Designing a minibinder against a putative dioxygenase

The target is a putative dioxygenase from Gammaproteobacteria.

Target sequence: MDYSSYLKLNELLSLQQPRSPSSEHRNECLFIIVHQVHELWFKQLINEIHYAIELVGKGAVSDAISVMARINTITQTIVNQMPVINTLTAHEFHRFREYLGSASGFQSYQFDGIEALLGKANSKKQKAATLSIR

Starting binder sequence: NAIDILFSALNELAETIAYMAAYYNGDGAEEVEELLKELLEELRPYADDDEEYERRFEEIMEKARRRRRR

A model of the two together, with the target as the first chain:
């Protein structure tokens, strides 16, 4: 078994399936990839936290500390990907947004939330209004 | 001390959960939040000060939930 077959790269790299016209595929593919990468990291993060819970429960606190260090390295990697999605301008997002159907509602929320978190002065005003909803 | 290191790491995780919940449209952030709570609960036997434990528990969970309705 080689690298490509072990990682199922043919399958993995075929999963980016844009829905917009071909002129918008480059930007839509960026959007798809960022979200697919986040899902893969969430899957691993969940596994690692389950393991940390097990370690603490059996008193293996020193091992749990090591697992938490990995967990927070993973979460920092997720956070550090935000600059990638922010290279997508609002105009570029708008061009493919309508082709996402029901997913576009969640994606608008995510996009606004990302801008609010990264633009601290402006995001404080927007974040306060958004988070005060409950 | 080892328990303080764990609490500090859990506080960092809670901030990331809140961030990811604001950004991300998956069930993963909610599941990670529930696991954060379970891990905090597993730390209770190691707490020397119940009041400090409860304060840190509440603070961490409030950070994780900032972007969510309960």
């Amino acid at each position: 078994m080689d690298y490509s077959s072990y990682l199922k790269l043919n399958e993995l790299l075929s999963l980016q399936q844009p829905r917009s016209p071909s002129s918008e595929h480059r930007n839509e593919c960026l959007f798809i990839i960022v979200h697919q990468v986040h899902e893969l990291w969430f899957k691993q993060l969940i596994n690692e936290i389950h393991y940390a819970i097990e370690l603490v429960g059996k008193g293996a606190v020193s091992d749990a500390i090591s697992v938490m260090a990995r967990i927070n390295t993973i979460t920092q990697t997720i956070v550090n990907q935000m600059p990638v999605i922010n290279t997508l301008t609002a105009h570029e997002f708008h061009r493919f947004r309508e082709y996402l159907g029901s997913a576009s509602g969640f994606q608008s929320y995510q996009f606004d939330g990302i801008e609010a978190l990264l633009g601290k002065a402006n995001s404080k005003k927007q974040k306060a209004a958004t988070l005060s909803i409950r | 001390n080892a328990i303080d290191i764990l609490f500090s790491a859990l506080n960092e995780l809670a901030e990331t959960i809140a961030y990811m919940a604001a950004y991300y449209n998956g069930d993963g952030a909610e599941e990670v939040e529930e696991l954060l709570k379970e891990l905090l609960e597993e730390l209770r036997p190691y707490a020397d000060d119940d009041e400090e434990y409860e304060r840190r528990f509440e603070e961490i969970m409030e950070k994780a939930r900032r972007r969510r309705r309960r």

All structures and effects on binding described here come from computed models of the complex, not from measurements.

The first design makes the binder substitution Leu39→Tyr, and the calculation strongly disfavors it. Leu39, on the binder's second helix, rests against target Ala52, Ile53 and Val56. With tyrosine there, no reliable complex is predicted. A likely reading is that this nonpolar patch suits leucine but cannot take a longer ring with a polar tip. The starting sequence remains the working design.

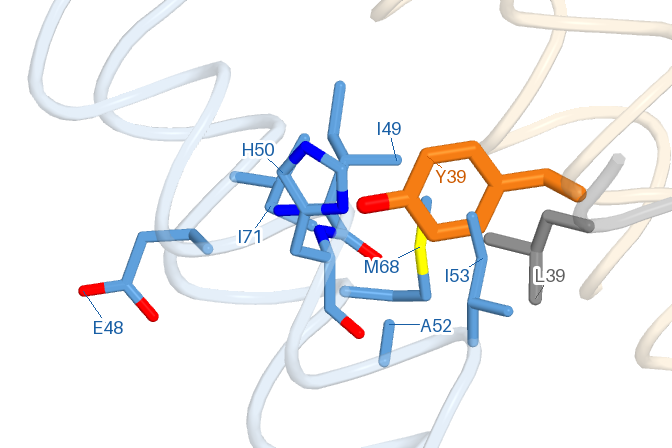
Leu39→Tyr, with the old side chain in gray, the new one in orange and target residues, including Ile49, Ala52 and Ile53, in blue. The close-ups each come from a single predicted structure, whose polar contacts are dashed; the text follows the consensus of the predictions, so the two can differ.

Glu12→Lys together with Glu42→Asp is computed to be very unfavorable. Binder Glu12, on the first helix, lies against target Asn72, while Glu42, on the second, touches target Ile53 and Val56. One substitution reverses a charge and the other shortens a side chain, but the variant cannot be placed with confidence and their effects cannot be separated.

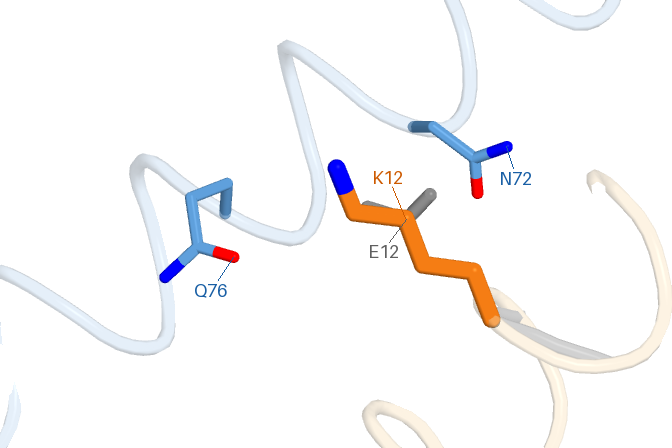
Glu12→Lys beside target Asn72 and Gln76.

A design combining Glu12→Asp, Val32→Ile, Leu35→Phe and Arg68→Tyr is heavily disfavored. In the working design, Val32 meets target Leu45, and Leu35 sits among target Ile46, Ile49, His50 and Ile53. Enlarging both could crowd the second helix away from the target. The new position is uncertain, though, and the shorter residue 12 or the altered tail could also be responsible.

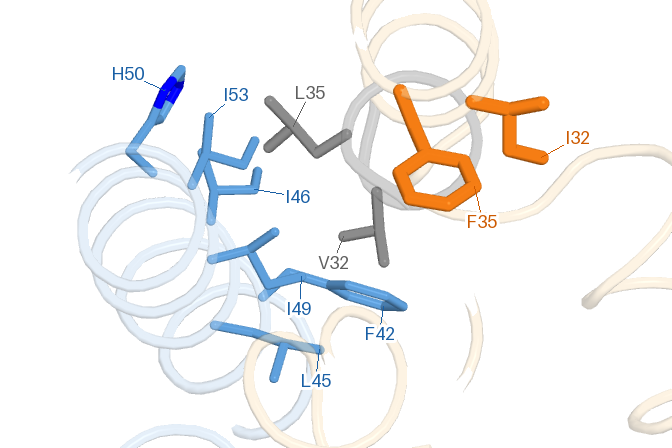
Leu35→Phe and Val32→Ile near target Leu45, Ile46, Ile49 and Ile53.

With Ala9→Met, Ala22→Glu, Tyr24→Asp and Tyr46→Pro, the computed result is strongly unfavorable. Binder Tyr24, in the loop between the helices, had covered target His38 and Phe42, and binder Tyr46 had touched target Val61 and hydrogen-bonded to the backbone of Val56. No dependable arrangement emerges. Losing both rings, adding two acids and putting proline in a helix are all plausible costs.

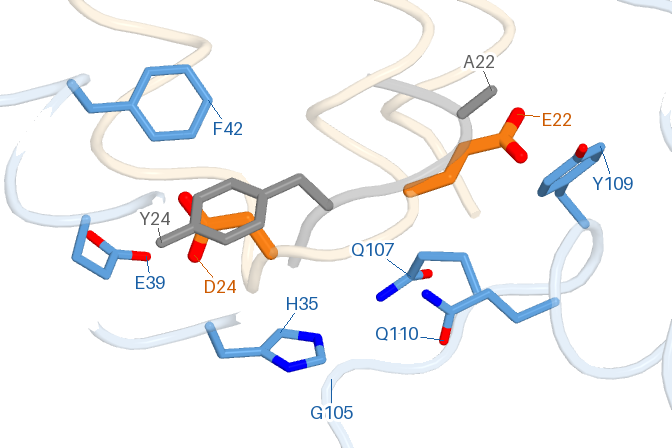
Tyr24→Asp and Ala22→Glu with target Glu39, Phe42, Tyr109 and Gln110.

Next come Ala2→Leu, Leu10→Gln, Tyr24→Asp and Leu43→Phe, which the calculation disfavors by a wide margin. Binder Leu10 ordinarily contacts target Met68, and binder Leu43 contacts target Val56. Making positions 10 and 24 more polar may spoil hydrophobic packing, but the predicted complex is too uncertain to confirm that.

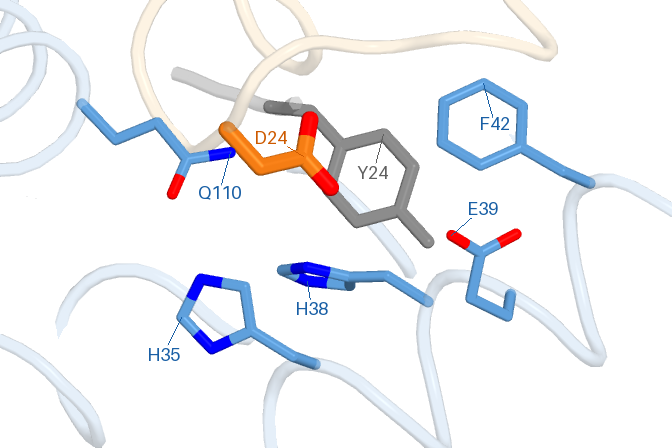
Tyr24→Asp near target His35, His38 and Phe42.

Leu6→Trp, Tyr23→Val, Leu35→Tyr and Arg69→Gln are together computed to be highly unfavorable. Binder Leu6 lies on target Ala64 and Ile65, and binder Tyr23 reaches target Met82 and Ile114. This design swaps two interface leucines for bulky rings while removing a ring elsewhere, so poor shape matching is a reasonable guess. It yields no trustworthy placement to inspect.

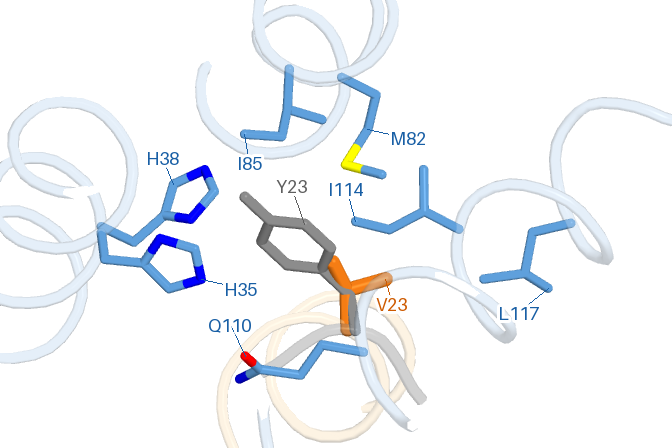
Tyr23→Val with target Met82, Gln110 and Ile114.

On its own, Asn25→Asp is disfavored by the calculation. The binder's loop asparagine only grazes target Gln110, whereas the aspartate lies against target Tyr109. The contacts do not explain why this fares worse.

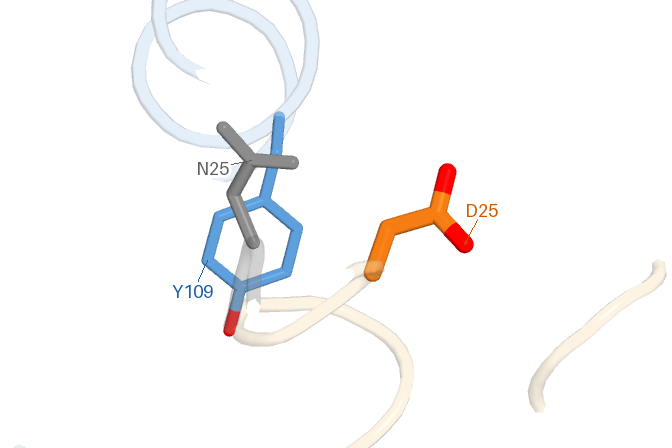
Asn25→Asp beside target Tyr109.

Arg68→Ala, in the binder's tail, is computed to be very unfavorable. The arginine has no persistent contact with the target, yet without it the model cannot settle on a complex. The interface offers no explanation, and the starting sequence is still the working design.

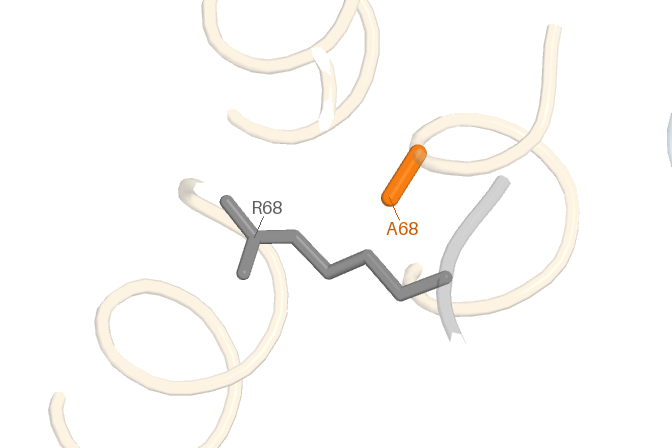
Arg68→Ala, with no target residue near enough to be drawn.

Gly28→Met, early in the second helix, is favored by the calculation. Glycine hardly reaches target Phe42, while methionine packs against that ring, and the binder shifts its position. A flexible nonpolar side chain is well suited to covering an aromatic surface, and replacing glycine may also steady the helix. This becomes the working design.

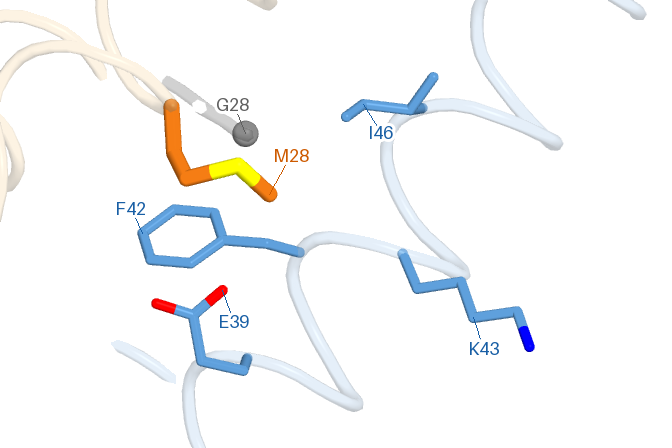
Gly28→Met with target Glu39, Phe42, Lys43 and Ile46.

Adding Ala2→Glu and Glu42→Ala is computed to be favorable. Binder Ala2 only brushes target Val61 and Ile65, but glutamate lies along both and hydrogen-bonds to target Ser62. Its methylene groups can cover nonpolar surface while its carboxylate meets the hydroxyl. Binder Ala42 keeps the contact with target Val56, although binder Leu35 loses target Ile53 as the complex adjusts. The new bond is a tempting explanation, but neither substitution is tested alone. Both join Met28 in the working design.

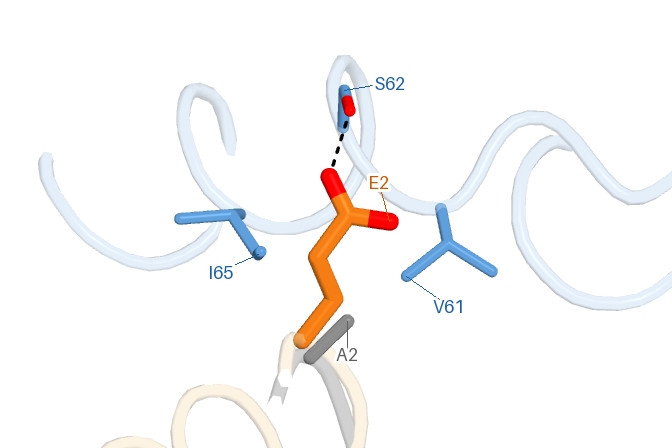
Ala2→Glu next to target Val61, Ser62 and Ile65.

The combination of Gly26→Ala, Glu38→Pro, Leu43→Phe and Arg70→Phe is strongly disfavored. Binder Phe43 keeps target Val56 and adds Ile65, while positions 26 and 70 still make no steady contact. The binder moves and gains some contacts, but its Ile3, Leu13 and Val32 lose target Val61, Met68 and Leu45, respectively. Proline within the second helix is a natural suspect, since it cannot donate a backbone hydrogen bond.

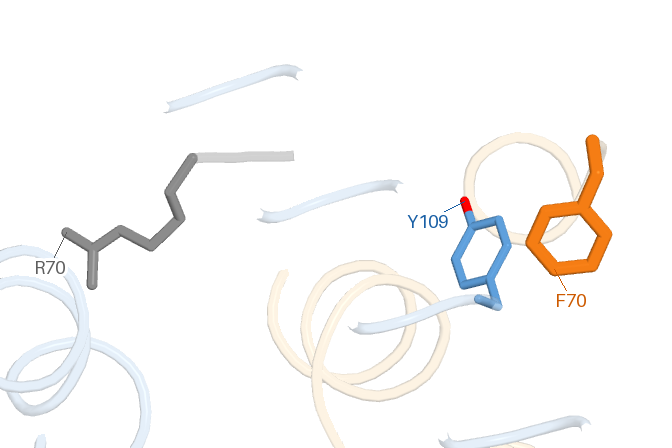
Arg70→Phe shown with target Tyr109.

For Glu2→Asp, Leu13→Val, Asn25→Leu and Leu35→Tyr, the computed outcome is very unfavorable. The shorter Asp2 loses the hydrogen bond to target Ser62. Binder Leu13 had packed against target Met68 and Ile71, with a backbone hydrogen bond to Asn72, whereas valine scarcely reaches the target. Binder Leu25 gains target Phe42 and binder Tyr35 adds target Ile53, but these gains apparently do not offset the losses along the first helix.

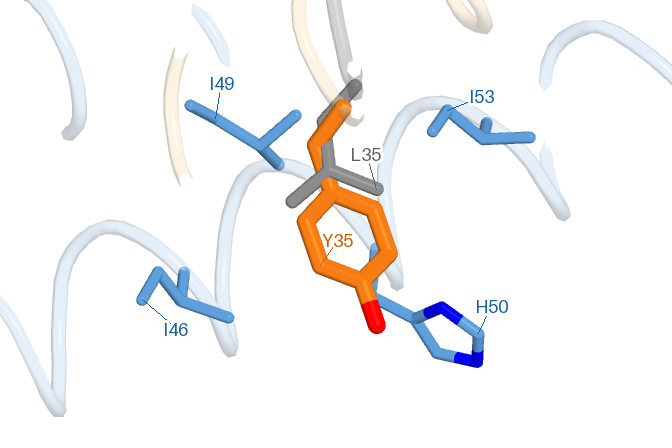
Leu35→Tyr among target Ile46, Ile49, His50 and Ile53.

Ile5→Glu is computed to be about neutral. Both side chains lie against target Ile65, which suggests that this first-helix position is exposed enough for glutamate to pack with its stem and leave its charge in water. The working design keeps isoleucine.

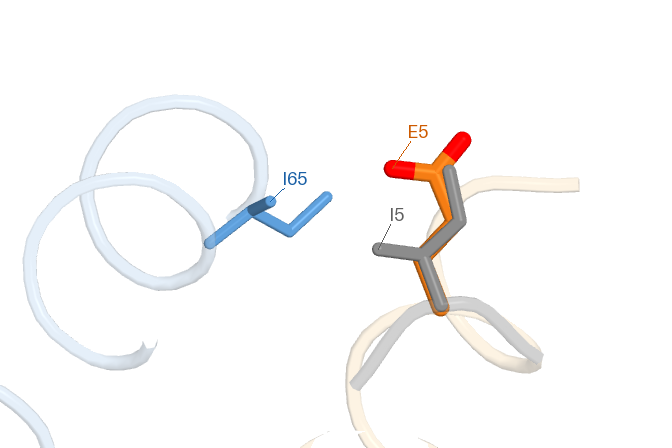
Ile5→Glu beside target Ile65.

Pairing Asn25→Asp with Tyr46→His leaves the calculation essentially unchanged. Binder residue 25 stays at the margin of the interface. His46 preserves tyrosine's hydrogen bond to the backbone of target Val56, but gives up the bond to Gly59 and the packing against Val61, so those may be dispensable. The pair is not carried forward.

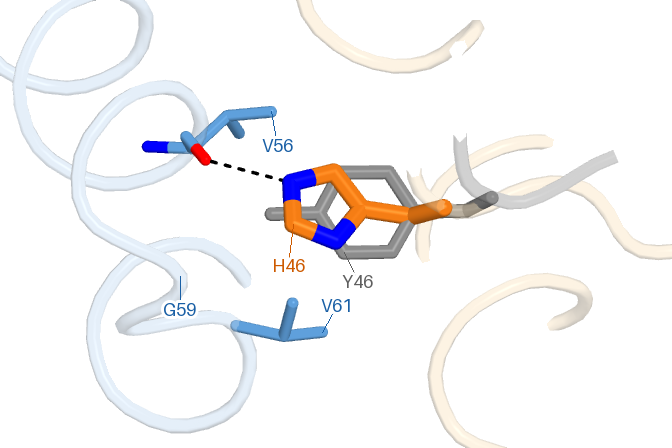
Tyr46→His with target Val56, Gly59 and Val61.

Leu10→Pro with Tyr23→Phe is disfavored by the calculation. Proline loses the leucine's contact with target Met68, and phenylalanine keeps target Leu117 but not Met82 or Gly113. As the binder shifts, its Leu13 gains target Leu45 and Ile49, while its Glu2 loses the bond to target Ser62. Proline may distort the first helix, though the missing hydroxyl at position 23 could matter too.

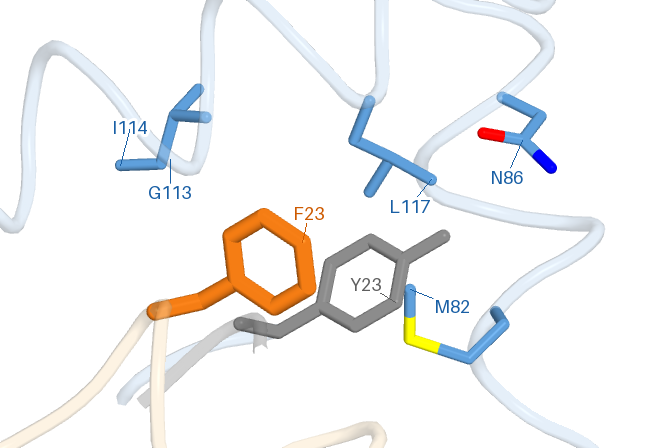
Tyr23→Phe near target Met82, Gly113 and Leu117.

Two loop substitutions, Tyr24→Phe and Gly26→Ile, are neither favored nor disfavored overall. Binder residue 24 gives up its hydrogen bond to target His38 and its contact with Phe42, gaining Ile78 and a backbone hydrogen bond to Gln110. Binder Ile26 reaches target Tyr109, where glycine made no steady contact. This looks like an even trade, and the working design stays as it is.

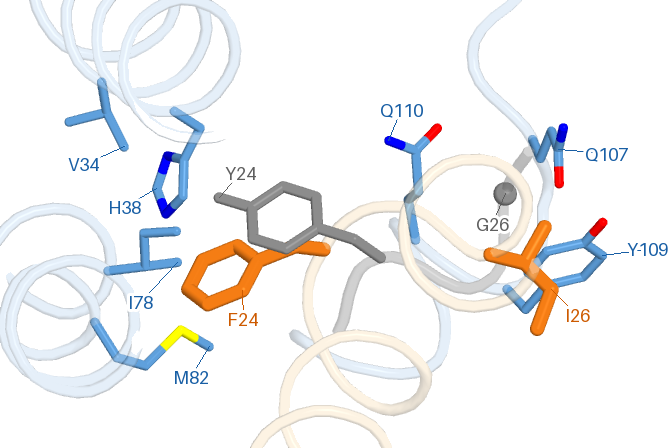
Tyr24→Phe and Gly26→Ile with target His38, Ile78, Met82, Tyr109 and Gln110.

A design carrying Ala9→Leu, Leu13→Phe, Thr16→Leu and Tyr46→His is computed to be favorable. The first three enlarge successive turns on one face of the first helix. Leu9 adds target Ile65 to its contact with Met68. Phe13 keeps target Met68 and Ile71 and extends to Ile49 and Thr75, and Leu16 spreads from target Thr75 to Asn72 and Gln76. His46 retains the bond to the backbone of target Val56.

The binder shifts, and its Met20, Val32 and Leu35 lose target Phe42, Leu45 and His50, respectively. Fuller hydrophobic packing along the first helix probably outweighs those losses, though no single substitution can take the credit. All four enter the working design.

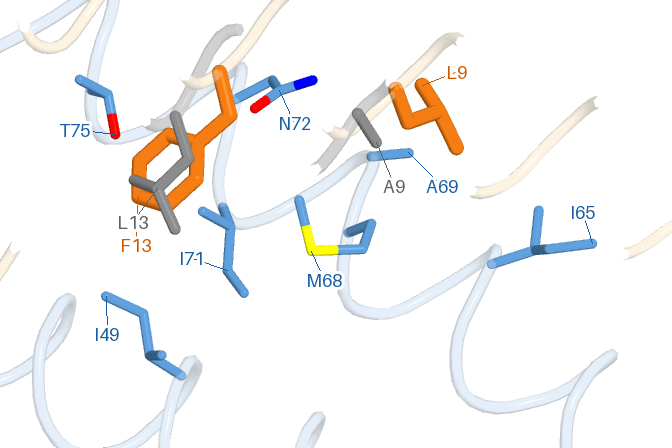
Leu13→Phe and Ala9→Leu with target Ile49, Ile65, Met68, Ile71 and Thr75.

Glu12→Lys, now alone, makes little computed difference and is not kept. Glutamate lies against target Asn72, while lysine only skims Asn72 and Gln76, so the sign of the charge seems unimportant here. That casts suspicion on Glu42→Asp in the earlier pairing, although the surrounding binder has changed since then.

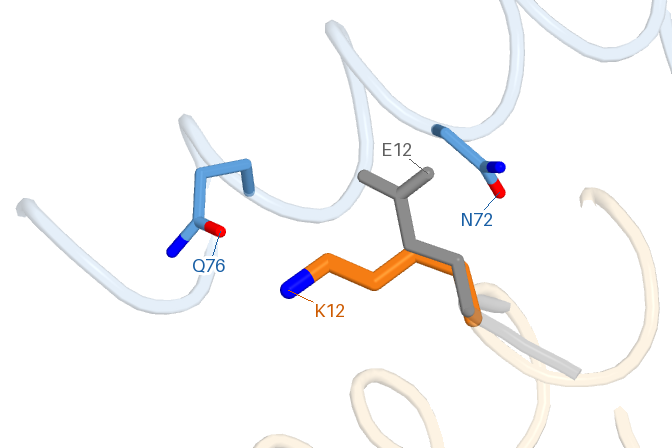
Glu12→Lys shown with target Asn72 and Gln76.

Phe13→Tyr is strongly disfavored by the calculation. The ring still touches target Met68, Ile71 and Thr75, but it loses Ile49, and the binder moves, rearranging its contacts around target His38 and Phe42. The only addition is a hydroxyl, so the likely cost is forcing a polar group into a snug, nonpolar site. Phe13 stays.

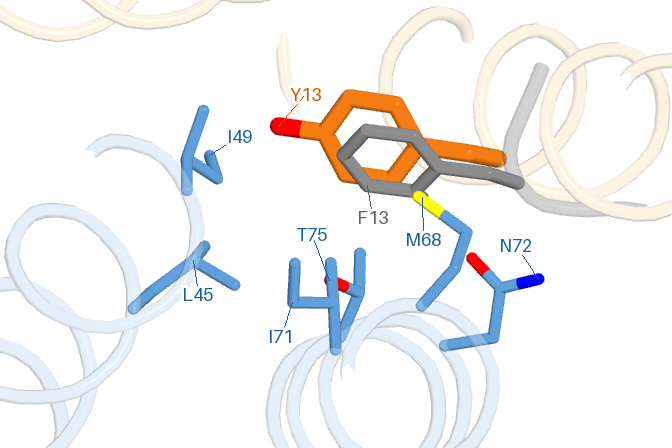
Phe13→Tyr among target Leu45, Ile49, Met68, Ile71 and Thr75.

The best design overall carries Ala2→Glu, Ala9→Leu, Leu13→Phe, Thr16→Leu, Gly28→Met, Glu42→Ala and Tyr46→His. The calculation strongly favors it over the start, and its interface is predicted with confidence.

Final binder sequence: NEIDILFSLLNEFAELIAYMAAYYNGDMAEEVEELLKELLEALRPHADDDEEYERRFEEIMEKARRRRRR

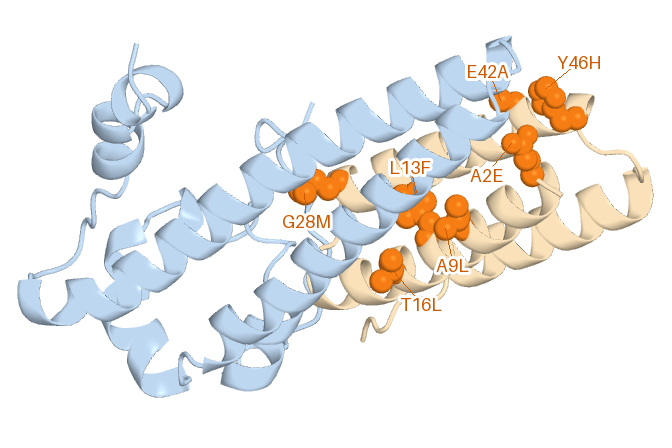
The whole final complex, with the target in pale blue, the binder in pale orange and side chains that differ from the start as orange spheres.

Against this target, the predictions favor two helices presenting a continuous, well-fitted hydrophobic face. On the binder's first helix, that means leucines at 6, 9 and 10 around target Ile65 and Met68, phenylalanine at 13 reaching target Ile49 and Ile71, and leucine at 16 over target Thr75. On the second, they favor methionine at 28 against target Phe42, the only gain traced to a single substitution, and leucines at 35, 39 and 43 along the target stretch from Ile46 to Val56.

Polar groups fit at the edges of the modelled interface, where binder Glu2 bonds to target Ser62 and histidine or tyrosine at 46 bonds to the backbone of target Val56. Binder positions 5 and 12 tolerate charge, and alanine suffices at 42. The predictions argue against tyrosine at 13 or 39 and, for no evident reason, against replacing Arg68 with alanine. Aspartate at 25 brings no benefit. With less certainty, because these came in combinations, they also discourage proline in the helices, valine at 13, aromatic rings at 35 and removal of the rings at 23 and 24.